# Tuning a minibinder against an archaeal DUF167 protein

The target is a DUF167 domain-containing protein from a Desulfurococcaceae archaeon. Its binding site brings together the N-terminal helix, the region around a short strand, and the end of the C-terminal helix with its tail.

Target sequence: MPLSELRESILRAIRKNLSETGEGVTLIVRVETGSNESYLTIEGDELVFKTRETSESKLNAVLVGFLSRELRIPSSRIDVVYGHRSHIKRLLVRDVGIEDLEGRLLRAIKLI

Starting binder, 72 residues: MRRYRVYLLAEDKEEEYDEEQFDRYLRRLSRRFGVRIDEDSFRPFRLRSGDREFAASSLRIDGRLIVSEELD

In silico complex, binder last:
């Protein structure tokens, strides 16, 4: 298996879920509740956040807190901007470049 | 004689080791991070992307993702 192709495949999947804006970068994440562990992974071309949290009303805060810790970006710069009641969420990460965010996500992904 | 490919995903750096070299590498990792790291510290994974399927083992430690693959 050519492992450079693994990296490229992961980066391609990440990039498909990122879009540049005037304020920063939007990020699409699918949330999966009731997991035994909380982590970010890739399934197909999707970024998937698995969480132990089962309360729908807490998912946005849990996701933002997780991303803040893993990406080392203050939570005040991360907002859910679409999908507040959906398991597919769009977030805005302010004051970051798309290549910088891509690299942070690459280091945060857990492979399963 | 078993051989291993070790890949630092974020750095895009790859090395190939024989068994003795791999064991020494794991001991270096253990010293660097202050925890016991051996072959069982790596967990198998599968990733399917498009027409590609990847299967190897990985270890995530101190914000680093290390991929290992036993070569035939």

Every structure and binding effect here, however plausible, is computed rather than measured. Each candidate makes one or two swaps in the working design, the best binder so far, and is compared with it. Swaps always refer to binder residues.

## 1. Y7V + E69F

Binder Tyr7 lies against target Leu3 and Arg7, while binder Glu69 grazes target Met1 and Leu3. What happens with valine and phenylalanine in their places?

Result: The pair is predicted to weaken binding greatly. No reliable binding mode emerges, and either swap could be responsible.

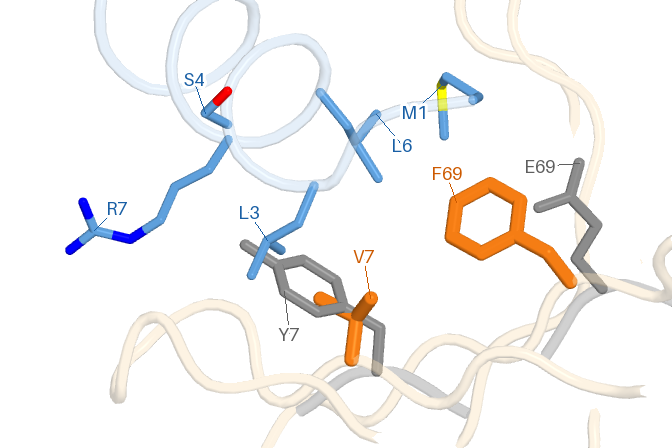
Y7V + E69F near target Met1, Leu3 and Arg7, with old side chains gray, new ones orange and target residues blue. These views use one predicted model apiece and draw its polar contacts as dashes; a bond that most other predictions lack is treated as absent in the text.

## 2. R46D + L47V

Binder Arg46 shares a backbone hydrogen bond with target Ile112, and binder Leu47 rests on target Ile10 and Ile42. How do a reversed charge and a shorter side chain fare?

Result: They are computed to be highly unfavorable, leaving the binder's placement uncertain. Lost hydrophobic reach or aspartate's poor fit to strands may contribute.

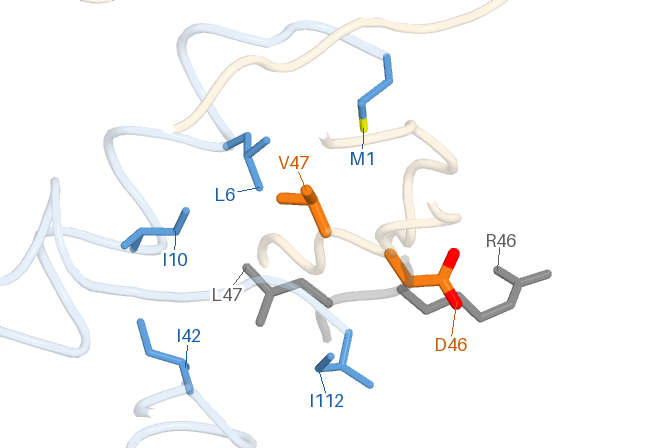
R46D + L47V overlaid on the earlier pose, with target Ile10, Ile42 and Ile112.

## 3. A56L

Binder Ala56 sits on a strand and makes no consistent target contact. What does leucine do there?

Result: This swap is predicted to impair binding severely. The complex cannot be modelled with confidence, perhaps because there is little room for added bulk.

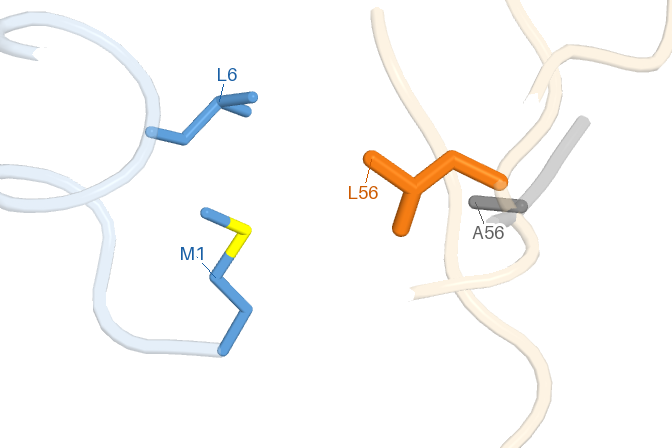
A56L beside target Met1 and Leu6.

## 4. L9Q

From a loop, binder Leu9 touches target Leu6, Arg7, Ile10 and Leu106, and its backbone hydrogen-bonds to that arginine. Can glutamine take over?

Result: Glutamine is predicted to be strongly deleterious, with no dependable docking. A polar amide probably suits this largely hydrophobic patch poorly.

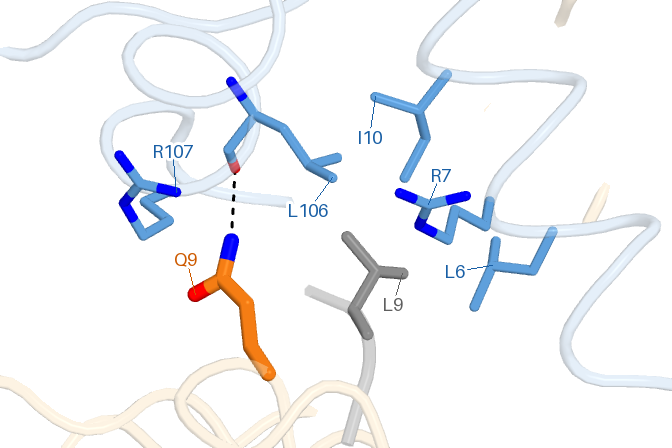
L9Q among target Leu6, Arg7, Ile10 and Leu106.

## 5. R46K + A56Y

Binder Arg46 bonds through its backbone to target Ile112, while binder Ala56 has no regular partner. What follows from keeping the charge at one and adding a ring at the other?

Result: The combination is computed to be very unfavorable, and the interface is unresolved. Given candidate 3, bulk at position 56 is the likelier cause, though lysine is not tested alone.

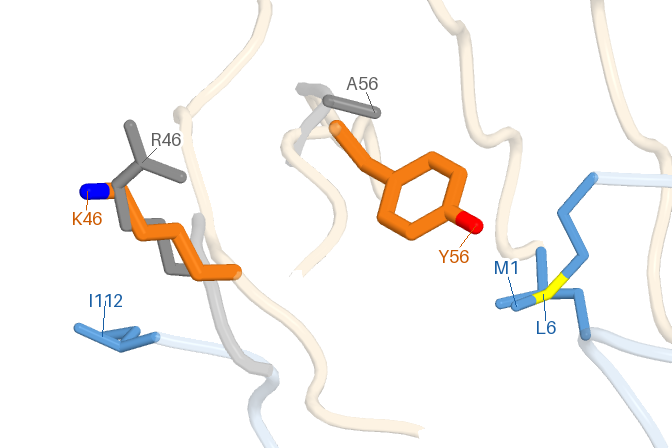
R46K + A56Y with target Met1, Leu6 and Ile112.

## 6. E69V

Binder Glu69, on the last strand, only brushes target Met1 and Leu3. Does a hydrophobic replacement matter?

Result: Valine is predicted to weaken binding sharply. No trustworthy complex forms in the model, and the faint original contacts do not explain why.

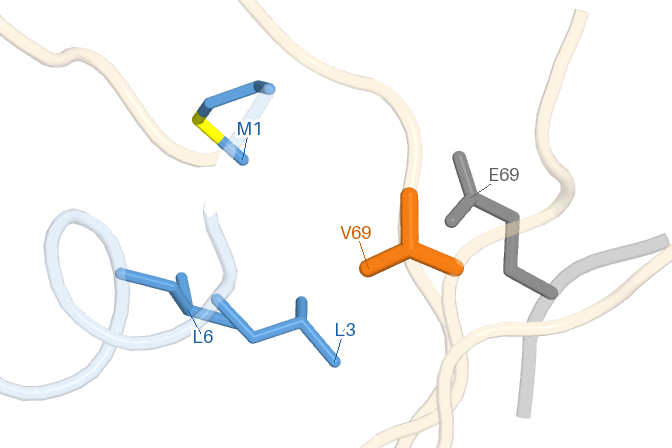
E69V near target Met1, Leu3 and Leu6.

## 7. R48S + F54D

Binder Arg48 skims target Gly44, and binder Phe54 covers target Met1, Glu5, Leu6 and Ser9. What if both become small and polar?

Result: Together they are predicted to impair binding heavily, and the binder finds no clear position. Trading a broad aromatic contact for a negative charge near target Glu5 is a plausible cause, but it is not isolated.

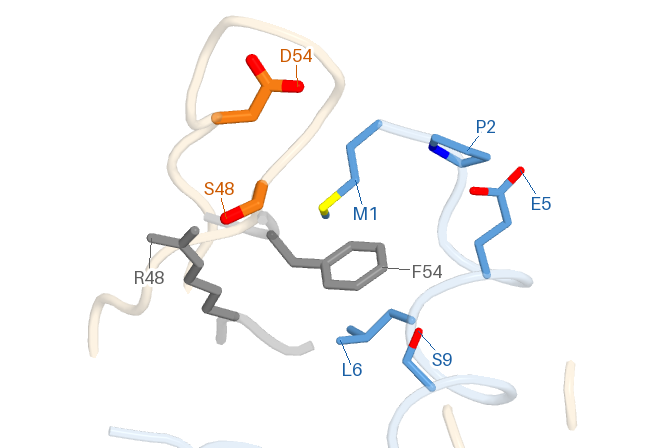
R48S + F54D superimposed on the earlier pose, with target Met1, Glu5, Leu6 and Ser9.

## 8. L9V + S57H

Binder Leu9 meets target Leu6, Arg7, Ile10 and Leu106, whereas binder Ser57 has no lasting contact. How do valine and histidine compare?

Result: The pair is predicted to improve binding and enters the working design. Val9 keeps the backbone hydrogen bond and touches target Arg7 and Leu106, while His57 still lacks a steady partner. Binder Arg60 gains contact with target Lys110, and binder Leu47 loses target Ile10. Unlike glutamine, valine keeps position 9 hydrophobic, which may be why it is tolerated, but the contacts do not clearly explain the gain.

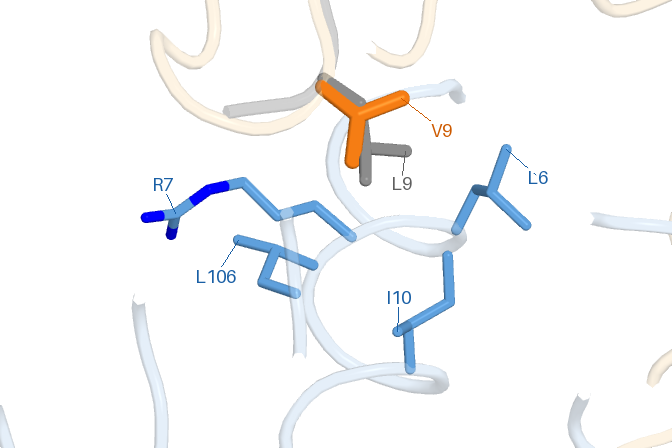
L9V facing target Leu6, Arg7, Ile10 and Leu106.

## 9. Y7I + S58I

Binder Tyr7 leans on target Leu3 and Arg7, and binder Ser58 just reaches target Leu111. What does isoleucine bring to both positions?

Result: The double swap is predicted to be severely deleterious. No convincing arrangement appears, possibly because the tyrosine ring is gone, although S58I may also contribute.

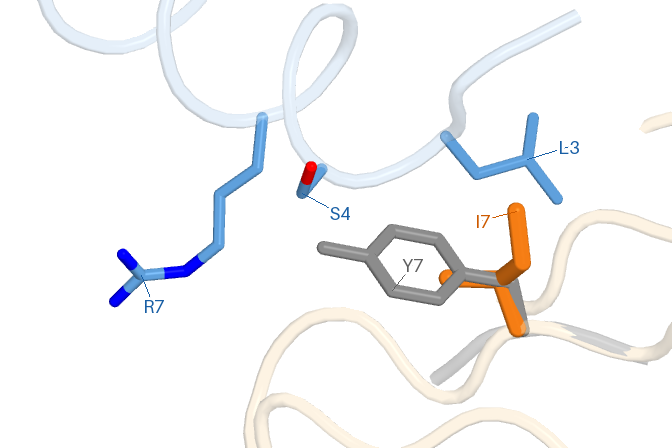
Y7I placed on the earlier pose, beside target Leu3, Ser4 and Arg7.

## 10. L47V

Binder Leu47 now sits against target Ile42. What is the effect of valine alone?

Result: It is computed to be strongly unfavorable, with no well-defined complex. Valine may be too short to reach the target, which could also account for candidate 2.

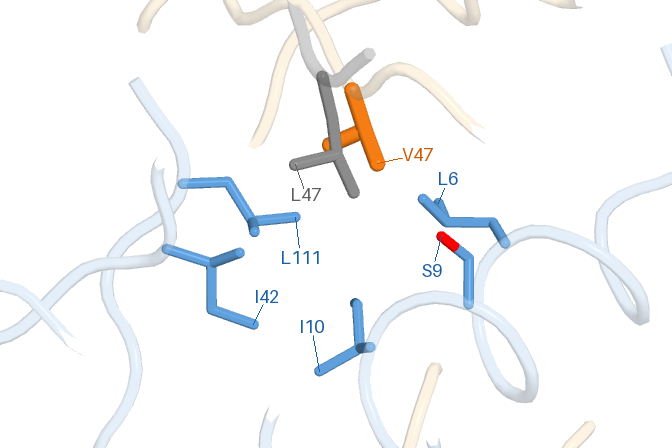
L47V near target Ile10, Ile42 and Leu111.

## 11. R5E

Binder Arg5, on the first strand, lies along target Leu3. How does this position respond to charge reversal?

Result: Glutamate is predicted to weaken binding drastically, and the docking becomes unreliable. Arginine's long side chain, its positive charge or both may be needed.

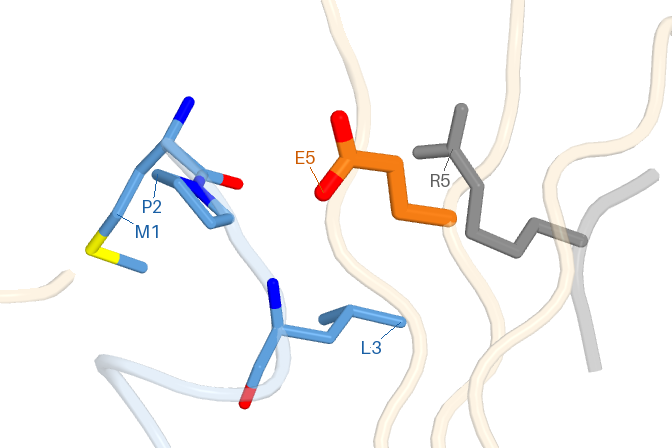
R5E beside target Met1, Pro2 and Leu3.

## 12. A10I

Binder Ala10, in a loop, touches target Arg107. What does a larger hydrophobic residue do?

Result: Isoleucine is predicted to strengthen binding and is carried forward. It contacts target Leu106 and Arg107, and its backbone hydrogen-bonds to target Arg7. Fuller coverage of the C-terminal helix probably helps.

Elsewhere, binder Tyr7 reaches target Ser4, binder Arg48 forms a backbone hydrogen bond with target Gly44, and binder Ser49 hydrogen-bonds to target Asp45. Binder Arg60 loses both a salt bridge to target Glu70 and its contact with target Lys110.

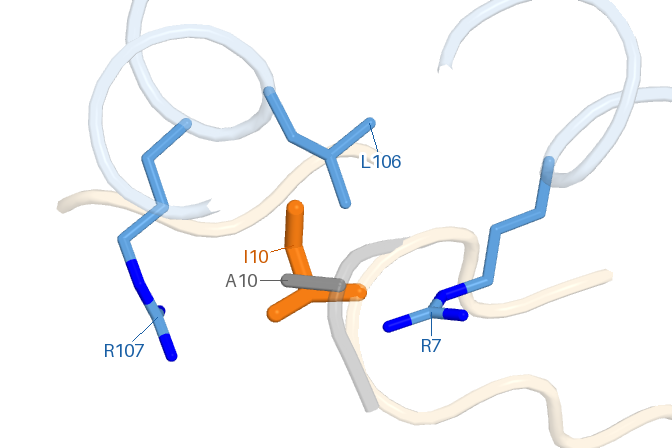
A10I with target Arg7, Leu106 and Arg107.

## 13. S49A + E69Q

Binder Ser49 hydrogen-bonds to target Asp45, and binder Glu69 now rests on target Leu3. What comes of removing the hydroxyl and the charge?

Result: These swaps are predicted to be beneficial, and both join the working design. Ala49 meets target Ser9, while Gln69 stays on target Leu3. Binder Leu47 regains target Ile10, binder Arg48 settles against target Gly44, and binder Gly50 adds a backbone hydrogen bond to that same residue. Binder Ile10 loses its hydrogen bond, and binder Val67 loses target Leu6.

Alanine may allow a closer fit at the target's loop, and glutamine preserves a polarity that valine and phenylalanine lack. Neither can be credited alone.

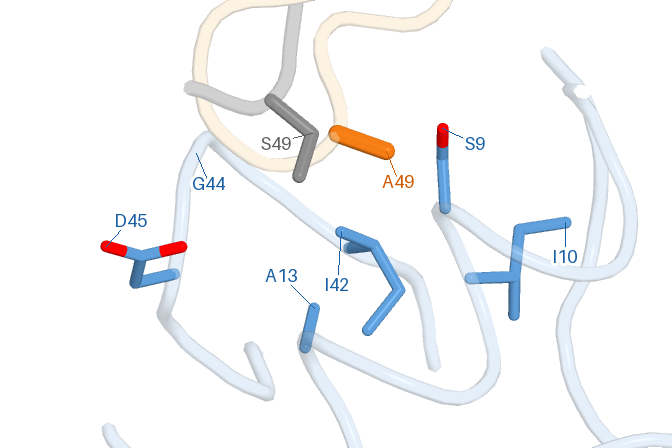
S49A near target Ser9, Gly44 and Asp45.

## 14. I10L + R48E

Binder Ile10 contacts target Leu106 and Arg107, while binder Arg48 touches target Gly44 and bonds to its backbone. What changes with leucine and glutamate?

Result: The pair is predicted to be roughly neutral and is not kept. Both positions retain their contacts, and binder Ala49 adds one with target Ile10. Leucine presumably offers similar bulk, and a backbone bond can survive a change in charge.

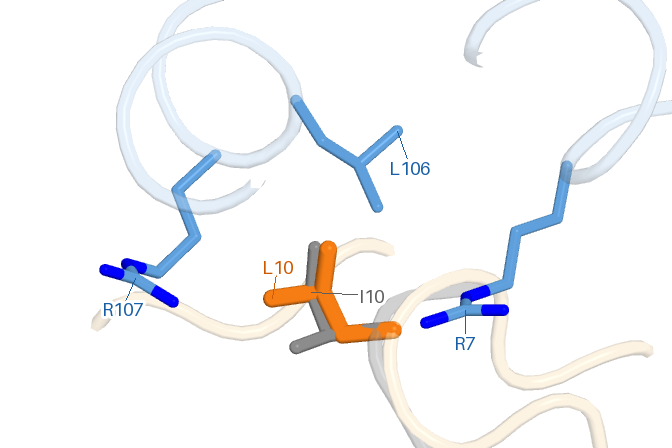
I10L alongside target Arg7, Leu106 and Arg107.

## 15. Y7S + L65F

Binder Tyr7 spans target Leu3, Ser4 and Arg7, and binder Leu65 meets target Leu111. What if the first loses a ring and the second gains one?

Result: The exchange is predicted to impair binding greatly, with no credible bound structure. Serine probably covers too little of the helix, and the effect of Phe65 cannot be separated.

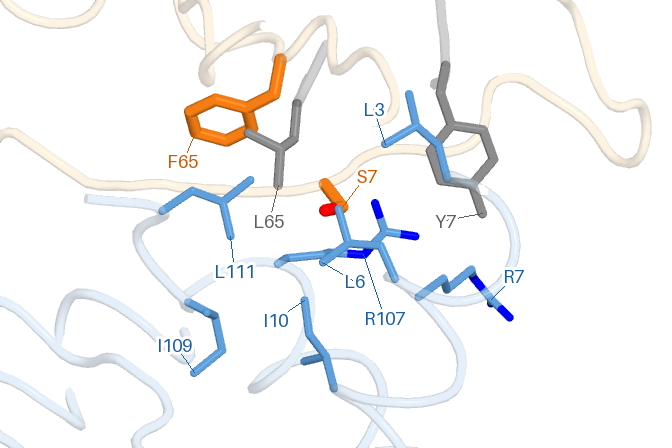
Y7S + L65F overlaid on the earlier pose, with target Leu3, Arg7 and Leu111.

## 16. R5E

Binder Arg5 still touches target Leu3. Does glutamate behave differently in the updated working design?

Result: Again it is computed to be highly unfavorable, leaving the binding mode uncertain. The gains elsewhere apparently cannot compensate.

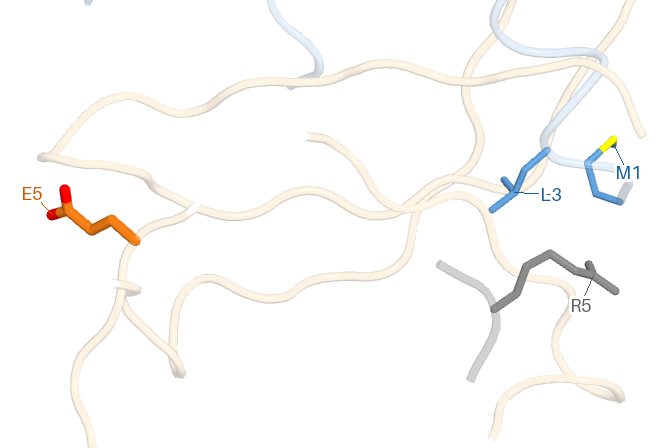
R5E mapped onto the earlier pose, near target Met1 and Leu3.

## 17. R5N

Can uncharged asparagine stand in for binder Arg5 against target Leu3?

Result: Asparagine is predicted to weaken binding greatly. It still touches target Leu3, so the contacts do not explain the loss. Alongside R5E, this suggests that arginine's length or positive charge matters.

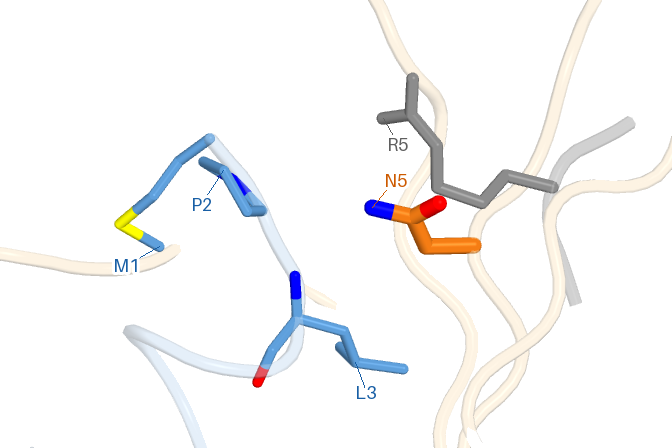
R5N next to target Met1, Pro2 and Leu3.

## 18. Y7L

Binder Tyr7 lies across target Leu3, Ser4 and Arg7. How does leucine fare as the only swap?

Result: Leucine is predicted to be strongly deleterious, and the binder cannot be placed reliably. All four replacements tried here remove the ring and its attached hydroxyl, so hydrophobicity alone seems insufficient.

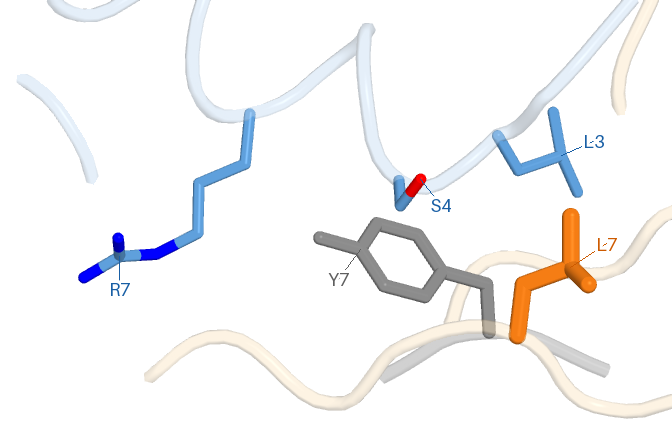
Y7L superimposed on the earlier pose, with target Leu3, Ser4 and Arg7.

## 19. V67A

Binder Val67, on the last strand, contacts target Leu3. What follows from trimming it to alanine?

Result: The swap is computed to be favorable and is kept. Ala67 still touches target Leu3, which binder Ala56 now reaches too. Binder Tyr7 adds target Leu6, and binder Ile10 recovers its backbone hydrogen bond to target Arg7. The smaller side chain may let the helix settle closer to the binder's sheet.

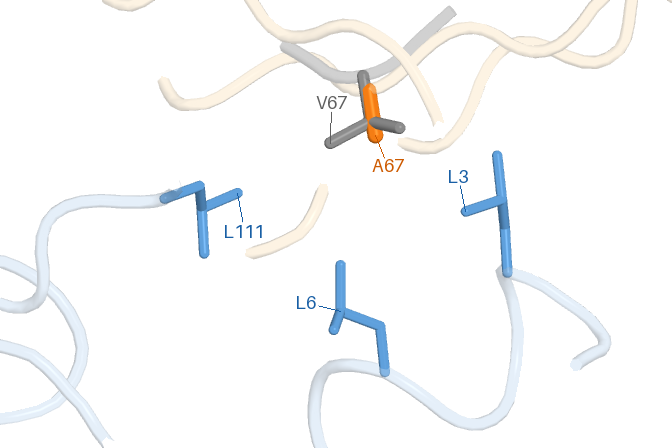
V67A near target Leu3, Leu6 and Leu111.

## What this target wants from a binder

Candidate 19 is the best design overall. It carries L9V + A10I + S49A + S57H + V67A + E69Q, a set predicted to strengthen binding greatly over the start.

Final sequence: MRRYRVYLVIEDKEEEYDEEQFDRYLRRLSRRFGVRIDEDSFRPFRLRAGDREFAAHSLRIDGRLIASQELD

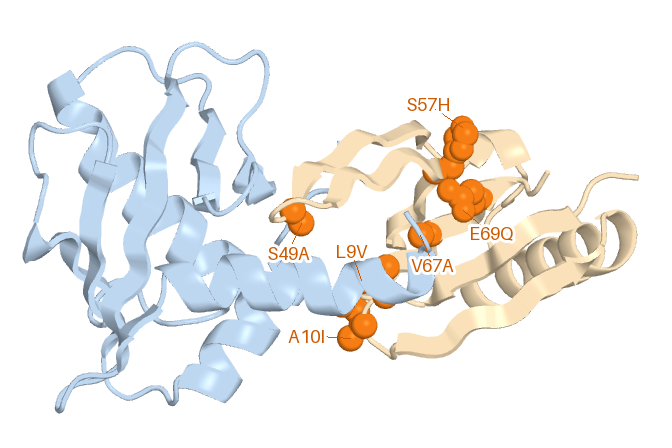
The whole final complex, with the target pale blue, the binder pale orange and side chains that differ from the start as orange spheres.

Along the target's N-terminal helix, the predictions favor large binder side chains together with small ones. Arg5, Tyr7 and probably Phe54 supply reach and broad contact, while alanines at 56 and 67 appear to leave room for target Leu3. Binder position 69 seems to prefer a polar residue such as glutamine.

At the C-terminal helix, they favor a sizeable hydrophobic residue at binder position 10, with a nonpolar neighbor at 9. Near the target's strand, they favor binder Leu47 against target Ile10 and Ile42, accompanied by alanine at binder position 49 and backbone hydrogen bonds from 48 and 50 to target Gly44. Binder Phe45 and Leu65 cover target Leu111, and binder Arg52 forms a salt bridge with target Glu5, though no single swap tests these roles.

In the binder, the predictions argue against replacing Arg5 or Tyr7, shortening Leu47, adding bulk at 56, making 9 polar or making 69 hydrophobic.